The target was the UPF0248 protein YN1551_2990 from Saccharolobus islandicus.

Target sequence: MKIKDAVNMIRWEYREKIDDYVIIIIDRLTENGLKEISFSELDAVDNNYLYLKSEENTVIPLHRVLMIKRKSDNALIWKR

Starting antibody Fv, numbered sequentially along each chain: VH: QVQLVQSGAEVKKPGSSVKVSCKASGYTFTSYIISWVRQAPGQGLEYLGYITPEDGSTNYNDKFKGRVTITADKSTSTAYMELSSLRSEDTAVYYCARSAIFGPFLAFRVWGQGTMVTVSS VL: DVVMTQSPLSLPVTLGQPASISCRSSQSLTLDNGLTFLYWFQQRPGQSPRRLIYKVSNRSSGVPDRFSGSGSGTDFTLKISRVEAEDVGVYYCMQSLQDPPTFGQGTKLEIK

Computed backbone of the complex, before any changes:
Amino acid sequence: MKIKDAVNMIRWEYREKIDDYVIIIIDRLTENGLKEISFSELDAVDNNYLYLKSEENTVIPLHRVLMIKRKSDNALIWKR
Amino acid sequence: QVQLVQSGAEVKKPGSSVKVSCKASGYTFTSYIISWVRQAPGQGLEYLGYITPEDGSTNYNDKFKGRVTITADKSTSTAYMELSSLRSEDTAVYYCARSAIFGPFLAFRVWGQGTMVTVSS
Amino acid sequence: DVVMTQSPLSLPVTLGQPASISCRSSQSLTLDNGLTFLYWFQQRPGQSPRRLIYKVSNRSSGVPDRFSGSGSGTDFTLKISRVEAEDVGVYYCMQSLQDPPTFGQGTKLEIK
Repeated sequence: MKIKDAVNMIRWEYREKIDDYVIIIIDRLTENGLKEISFSELDAVDNNYLYLKSEENTVIPLHRVLMIKRKSDNALIWKR
Repeated sequence: QVQLVQSGAEVKKPGSSVKVSCKASGYTFTSYIISWVRQAPGQGLEYLGYITPEDGSTNYNDKFKGRVTITADKSTSTAYMELSSLRSEDTAVYYCARSAIFGPFLAFRVWGQGTMVTVSS
Repeated sequence: DVVMTQSPLSLPVTLGQPASISCRSSQSLTLDNGLTFLYWFQQRPGQSPRRLIYKVSNRSSGVPDRFSGSGSGTDFTLKISRVEAEDVGVYYCMQSLQDPPTFGQGTKLEIK
């Protein structure tokens, strides 16, 4: 399953619990090289980017996405 | 508090160059793009280009191709814009502005105070 | 380049009355995913530009709720529900979908 389809499936199927889902991305600026993005911050996704709700127009290239996890049980939902 | 503080006003002769600085504070410098926008007296806003300080990559407006150079110094959290072969029509206030690091969708949320550059004989 | 056309270019308004500024783009500013990359800026006399609205209708932090944005496709509007004295200045729309980012000509708002 491609990352775009996985993201859209979670947004649609788990919309009532969307705050429980996070995307893990590569981020060289953090201590461990990873960053957690809540699905509640997500505005849209396409073939190239995650689009965040922030005033900064933050986008995340899809190739930086490593995995999707559920916070409540630490379940791995999707991985690259 | 997020701030962009620019260097002072400059008066230049035609044919010379100008280099304007933009010192960032209150945030992680390498997490954001710094863009440059100018405004001639009584005129609208015109985009010049940007730099991604993390890797030094740049994008320039084709209108200024070959005359504009944008650089960044991570150690001082400062971006620079140099415009060469100055003409009288380059007289303007030059602004730096901050946008998110990834993607081409510049939002210009934070602006510097502006630097007046006057080009006159 | 995407051409951004504002109207009116000059907008005298009575204090306390509504104001409306139109912006039209020469091509759609909307991606297939529904996001639209249209922004509004305010420039008060002698000041740097300040972003008011991002992605059509979202107010930037610290912007009063009397400012609102709307529109889709190529046609966009900035509204001020009740103009106050501090609203005097020039208003610009901008698109950032297509490189380079481009601004409208500006609309000068004055109290009459």

All structures and binding effects described here were computed, not measured.

The first mutant combined heavy Pro104Lys in CDR-H3 with light Leu31Met in CDR-L1, replacing residues that lay against target Tyr49 and Tyr51, respectively. It was predicted to boost binding slightly and became the parent sequence. Both new side chains kept the same partners, so the contacts did not explain the gain.

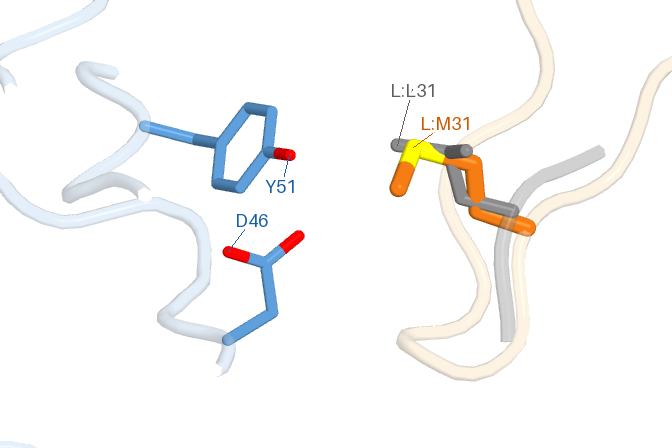
Light Leu31Met near target Asp46 and Tyr51, with the old side chain gray, the new one orange and target residues blue. Each close-up shows one of several predicted models, with close polar atoms joined by dashes; a bond that most other predictions lack is treated as absent in the text.

Heavy Phe105Tyr came next, with light Asn33Tyr. Phe105 touched target Tyr49, Tyr51 and Val59, and its backbone hydrogen-bonded to Asn57; light Asn33 met target Ala44. The pair was computed to be unfavorable. No reliable pose emerged to show which edit was responsible.

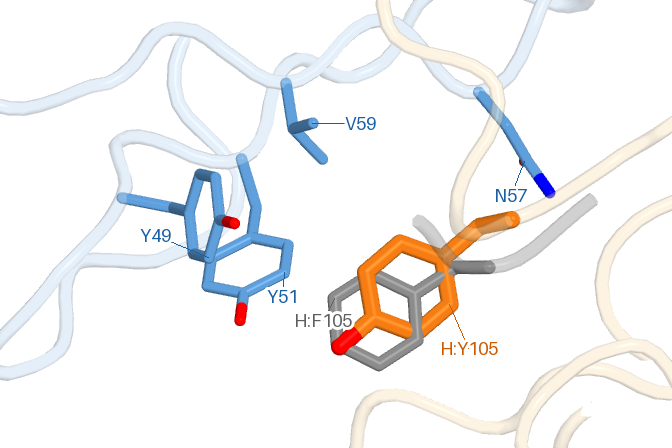
Heavy Phe105Tyr beside target Tyr49, Tyr51, Asn57 and Val59.

Heavy Phe105Tyr was then paired with heavy Thr28Ala, at a CDR-H1 position without steady target contact. Predicted binding was essentially unchanged. Ala28 reached target Leu29, while heavy Tyr105 kept target Tyr51 and Asn57 but lost Tyr49 and Val59. The added hydroxyl seemed tolerable, unless the alanine masked its cost.

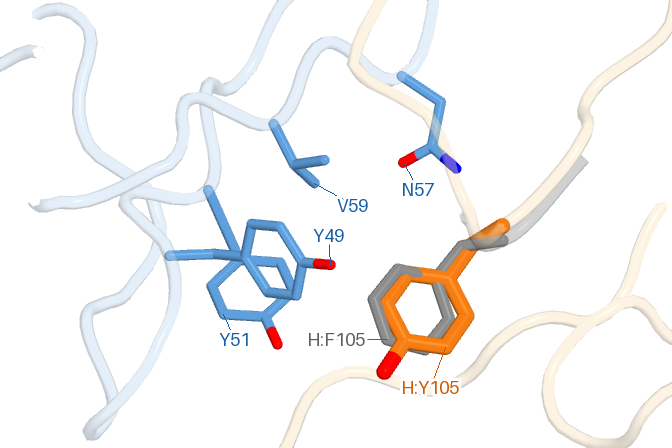
Heavy Phe105Tyr among target Tyr49, Tyr51, Asn57 and Val59.

Three CDR-H3 edits followed: heavy Phe102Val, Lys104Leu and Arg109Lys. Phe102 covered target Val59, Ile60, Pro61 and Arg64, the lysine touched target Tyr49, and the arginine formed salt bridges with target Glu55 and Glu56. This mutant came out far behind in the prediction and could not be placed reliably. Losing the broad ring or the arginine's forked, charged tip may have mattered.

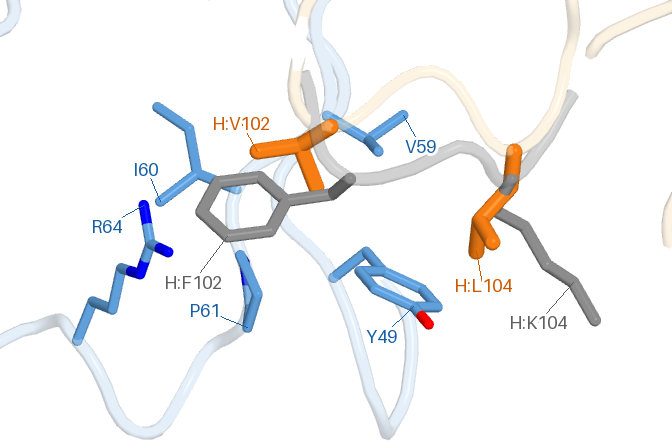
Heavy Phe102Val and Lys104Leu near target Tyr49, Val59, Pro61 and Arg64.

Heavy Arg98Lys altered a salt bridge to target Glu56, while heavy Phe102Trp enlarged the ring lying over target Val59 and Pro61. The modelled interface deteriorated. Both positions kept their partners, but contacts elsewhere disappeared, including the bridge from heavy Arg109 to target Glu55. Even conservative edits can apparently unsettle their neighbors.

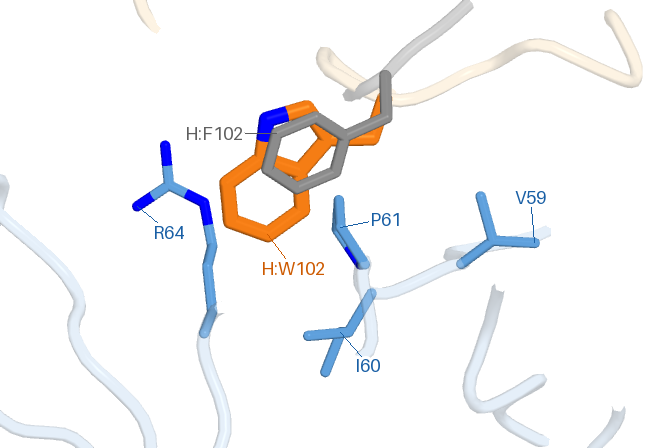
Heavy Phe102Trp beside target Val59, Ile60, Pro61 and Arg64.

Heavy Phe102Leu replaced the same ring, alongside light Ser60Asp in CDR-L2, where serine grazed target Glu55. The mutant came out level in the prediction. Leucine kept the hydrophobic contacts but lost target Arg64. The aspartate put negative charge near target Glu55, which lost its bridge to light Arg51, while light Lys55 gained contact with target Asn57. Gains and losses may have cancelled.

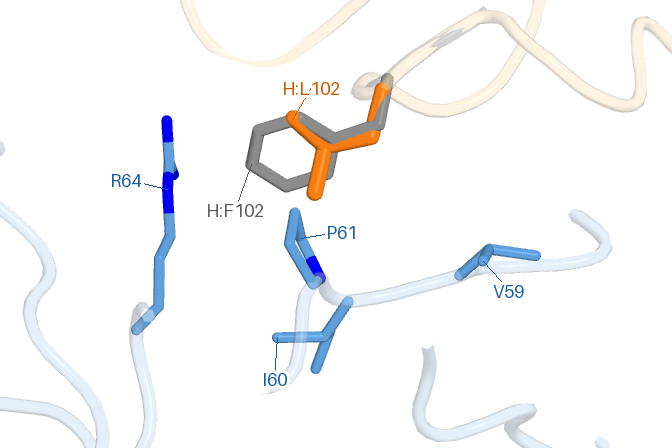
Heavy Phe102Leu beside target Val59, Ile60, Pro61 and Arg64.

Another mutant joined heavy Phe102Leu to light Asn33Tyr, changing the contacts around target Pro61 and Ala44. It was predicted to weaken binding greatly and gave no dependable pose. Both mutants containing light Tyr33 had now fallen behind, although their companion edits were tolerated elsewhere, suggesting that tyrosine fitted poorly here.

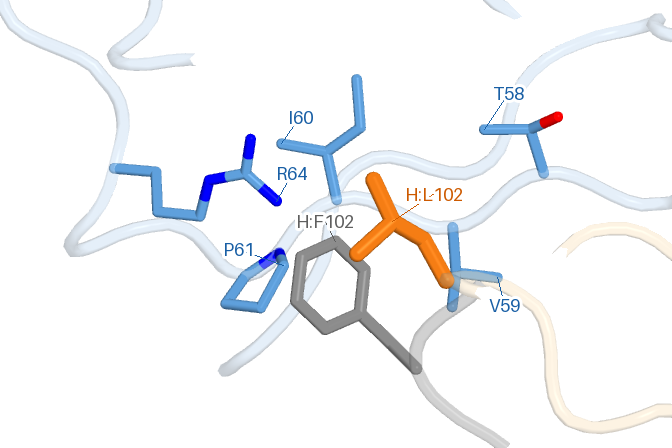
Heavy Phe102Leu near target Thr58, Val59, Pro61 and Arg64.

Heavy Ile101Arg and Phe102Tyr changed adjacent residues, the first without a steady partner and the second lying on the target's Val59 to Pro61 stretch and Arg64. Together they were predicted to strengthen binding, and both entered the parent sequence. Tyrosine kept the ring's contacts. Heavy Arg101 formed a salt bridge with target Asp27 and touched Leu29, perhaps outweighing its proximity to the like-charged target Arg64.

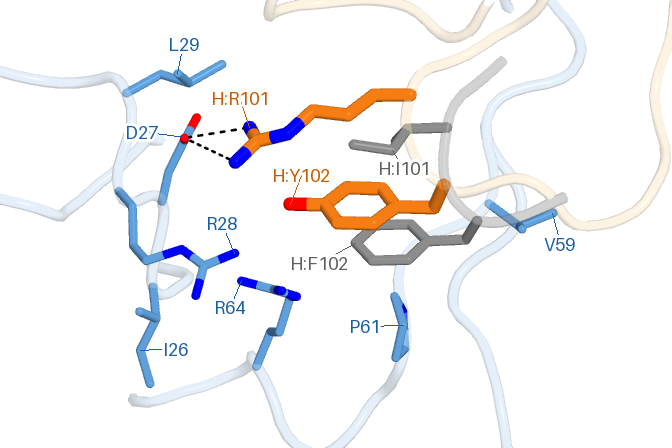
Heavy Ile101Arg and Phe102Tyr near target Asp27, Leu29, Val59, Pro61 and Arg64.

Heavy Ala100Arg replaced a small residue nestled against target Glu56 and Thr58, and light Tyr54Arg replaced a framework ring resting on target Glu55. The combination was computed to be highly unfavorable, with no trustworthy pose. Despite the nearby acids, there may have been too little room for two long, positive side chains.

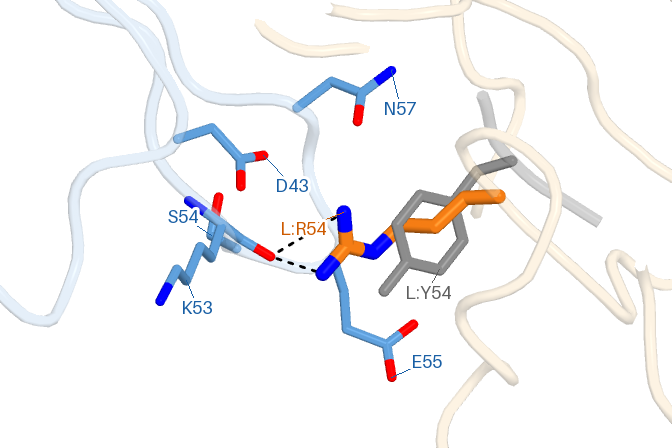
Light Tyr54Arg near target Asp43, Lys53, Glu55 and Asn57.

Heavy Glu54Asp shortened the CDR-H2 acid paired with target Arg28, and heavy Ala107Ser added a hydroxyl where alanine brushed target Glu56 and Asn57. Computed binding held steady, so neither was kept. The salt bridge survived and serine hydrogen-bonded to the backbone of target Glu56, but heavy Ala100 and Arg101 lost packing contacts, possibly offsetting that bond.

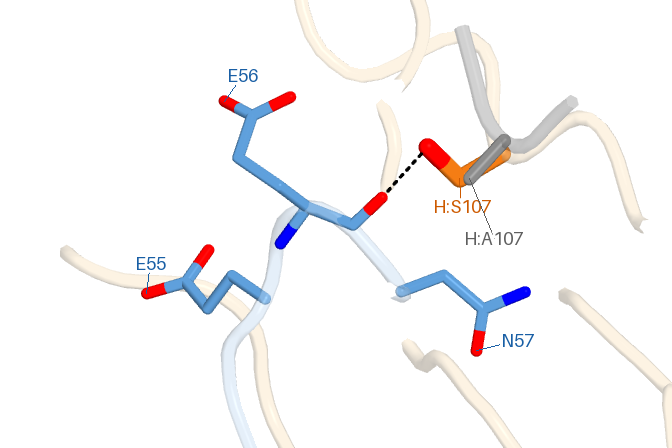
Heavy Ala107Ser beside target Glu55, Glu56 and Asn57.

Heavy Glu54Val removed the acid facing target Arg28, while light Ser61Lys replaced a serine that hydrogen-bonded to target Glu55 through both backbone and side chain. These edits were predicted to diminish binding. Valine only skimmed target Arg28 and Leu29, lysine kept just the backbone bond, and heavy Tyr102 slipped off target Val59 and Pro61. The lost polar pairings were a plausible cause.

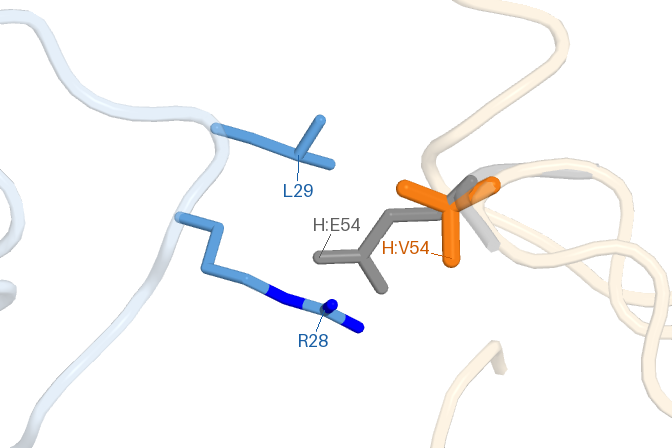
Heavy Glu54Val beside target Arg28 and Leu29.

Heavy Glu54Tyr also changed the partner of target Arg28, this time with heavy Phe105Leu, where the ring lay on target Tyr51 and Val59. The mutant came out behind in the prediction. Tyrosine traded the salt bridge for contact with target Leu29; leucine kept the packing but lost the backbone bond to target Asn57. Either loss could have contributed.

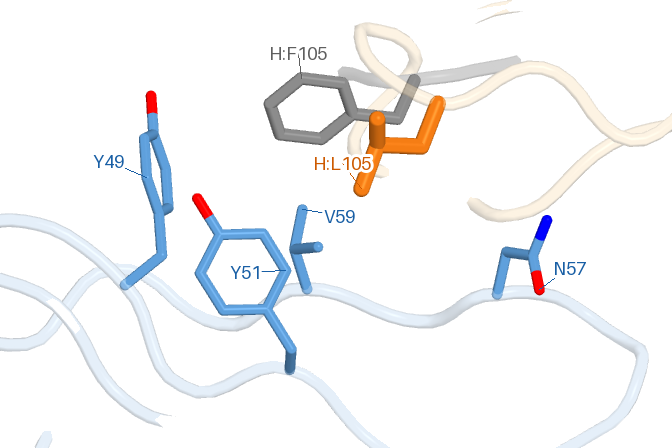
Heavy Phe105Leu among target Tyr49, Tyr51, Asn57 and Val59.

Heavy Glu54Tyr returned with light Asn33Phe, at the positions facing target Arg28 and Ala44. The modelled interface deteriorated. Phenylalanine spread over target Ala44, Asp46 and Tyr51, but light Met31 lost its hold on that tyrosine, and the bridge to target Arg28 was again absent. All three mutants lacking an acid at heavy position 54 had fallen behind, suggesting that its charge mattered.

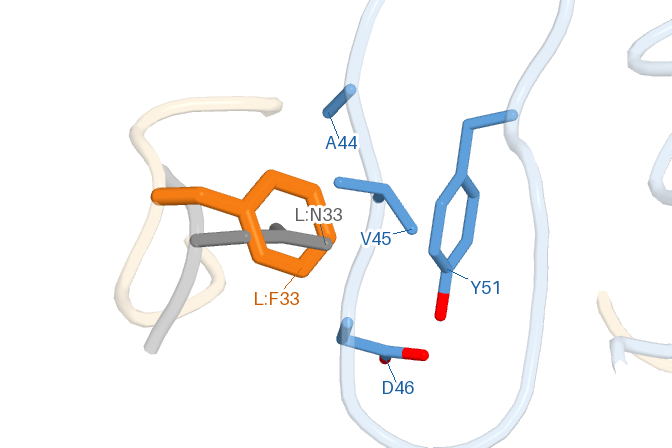
Light Asn33Phe near target Ala44, Val45, Asp46 and Tyr51.

Heavy Tyr102Phe and Lys104Pro restored two starting residues, at sites touching the target's Pro61 patch and Tyr49. The reversal was computed to be unfavorable. Both positions kept their partners, leaving the cause unclear, although heavy Glu54 now approached the like-charged target Asp27. At least one of the two earlier edits appeared useful.

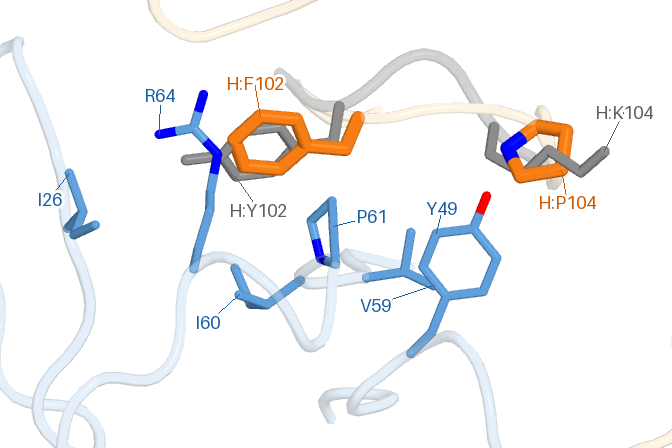
Heavy Tyr102Phe and Lys104Pro near target Tyr49, Val59, Pro61 and Arg64.

Heavy Thr30Ile changed a CDR-H1 residue that scarcely reached target Leu29, while heavy Glu54Asp again shortened the partner of target Arg28. The modelled interface improved slightly, and both joined the parent sequence. Isoleucine settled against target Leu29 and aspartate kept the bridge, though heavy Tyr102 lost target Ile60. The new hydrophobic contact may have helped, but was not tested alone.

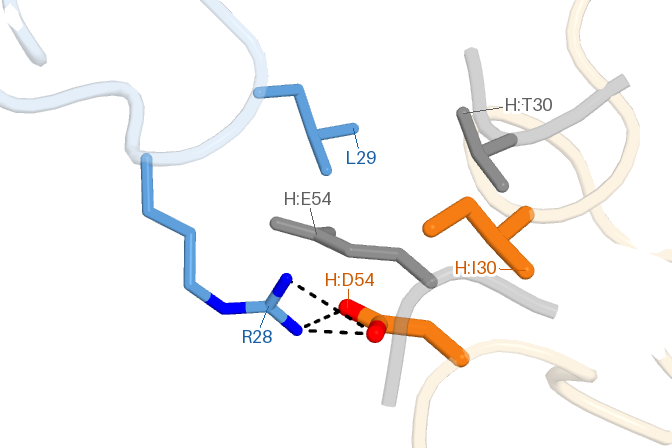
Heavy Thr30Ile and Glu54Asp beside target Arg28 and Leu29.

Heavy Ala107Ser was revisited with light Leu97Val and Asp99Ser. The alanine lightly touched target Glu55, Glu56 and Asn57, whereas neither CDR-L3 residue had a steady partner. This mutant came out slightly ahead in the prediction, and all three edits were kept. Heavy Ser107 rested on target Asn57, heavy Phe105 regained target Tyr49, and light Asn33 hydrogen-bonded to target Asp46, while heavy Arg101 lost target Leu29. The light edits still made no steady contact, so any contribution was probably indirect.

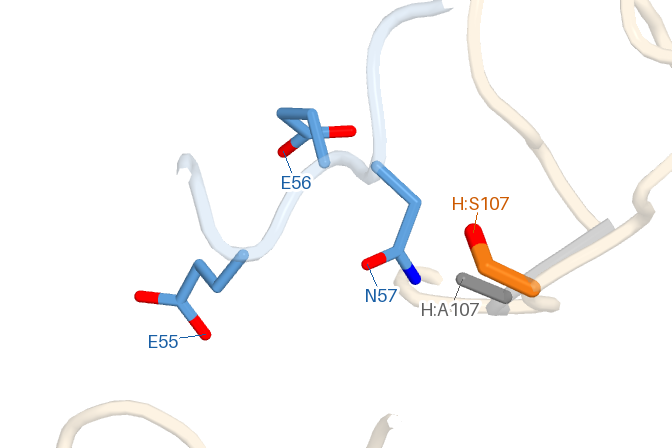
Heavy Ala107Ser near target Glu55, Glu56 and Asn57.

That mutant was the best overall, far ahead of the start in predicted binding, with an interface modelled at moderate confidence: VH: QVQLVQSGAEVKKPGSSVKVSCKASGYTFISYIISWVRQAPGQGLEYLGYITPDDGSTNYNDKFKGRVTITADKSTSTAYMELSSLRSEDTAVYYCARSARYGKFLSFRVWGQGTMVTVSS VL: DVVMTQSPLSLPVTLGQPASISCRSSQSLTMDNGLTFLYWFQQRPGQSPRRLIYKVSNRSSGVPDRFSGSGSGTDFTLKISRVEAEDVGVYYCMQSVQSPPTFGQGTKLEIK

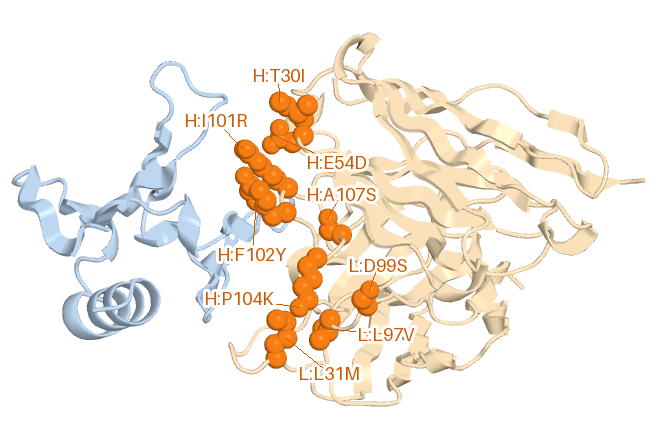
The final complex, with the target pale blue, the binder pale orange and side chains differing from the start as orange spheres.

For this target, the predictions favored complementary charges: heavy Arg98 and Arg109 and light Arg51 around target Glu55 and Glu56, light Lys55 opposite target Asp43, and either acid at heavy position 54 opposite target Arg28. Heavy Arg101 was less certain, since it ended without its salt bridge and near target Arg28 and Arg64.

They also favored heavy Tyr102 over target Val59, Pro61 and Arg64, heavy Phe105 and hydrophobic light Met31, Leu35 and Phe37 around target Tyr51, and heavy Ile30 against target Leu29. Small residues suited heavy positions 100 and 107, as did a compact polar one at light position 33. The choices to avoid, all inferred from combined edits, were aromatics at light 33, uncharged residues at heavy 54, valine or tryptophan at heavy 102, lysine in place of heavy Arg98 or Arg109, and arginines at heavy 100 and light 54 together.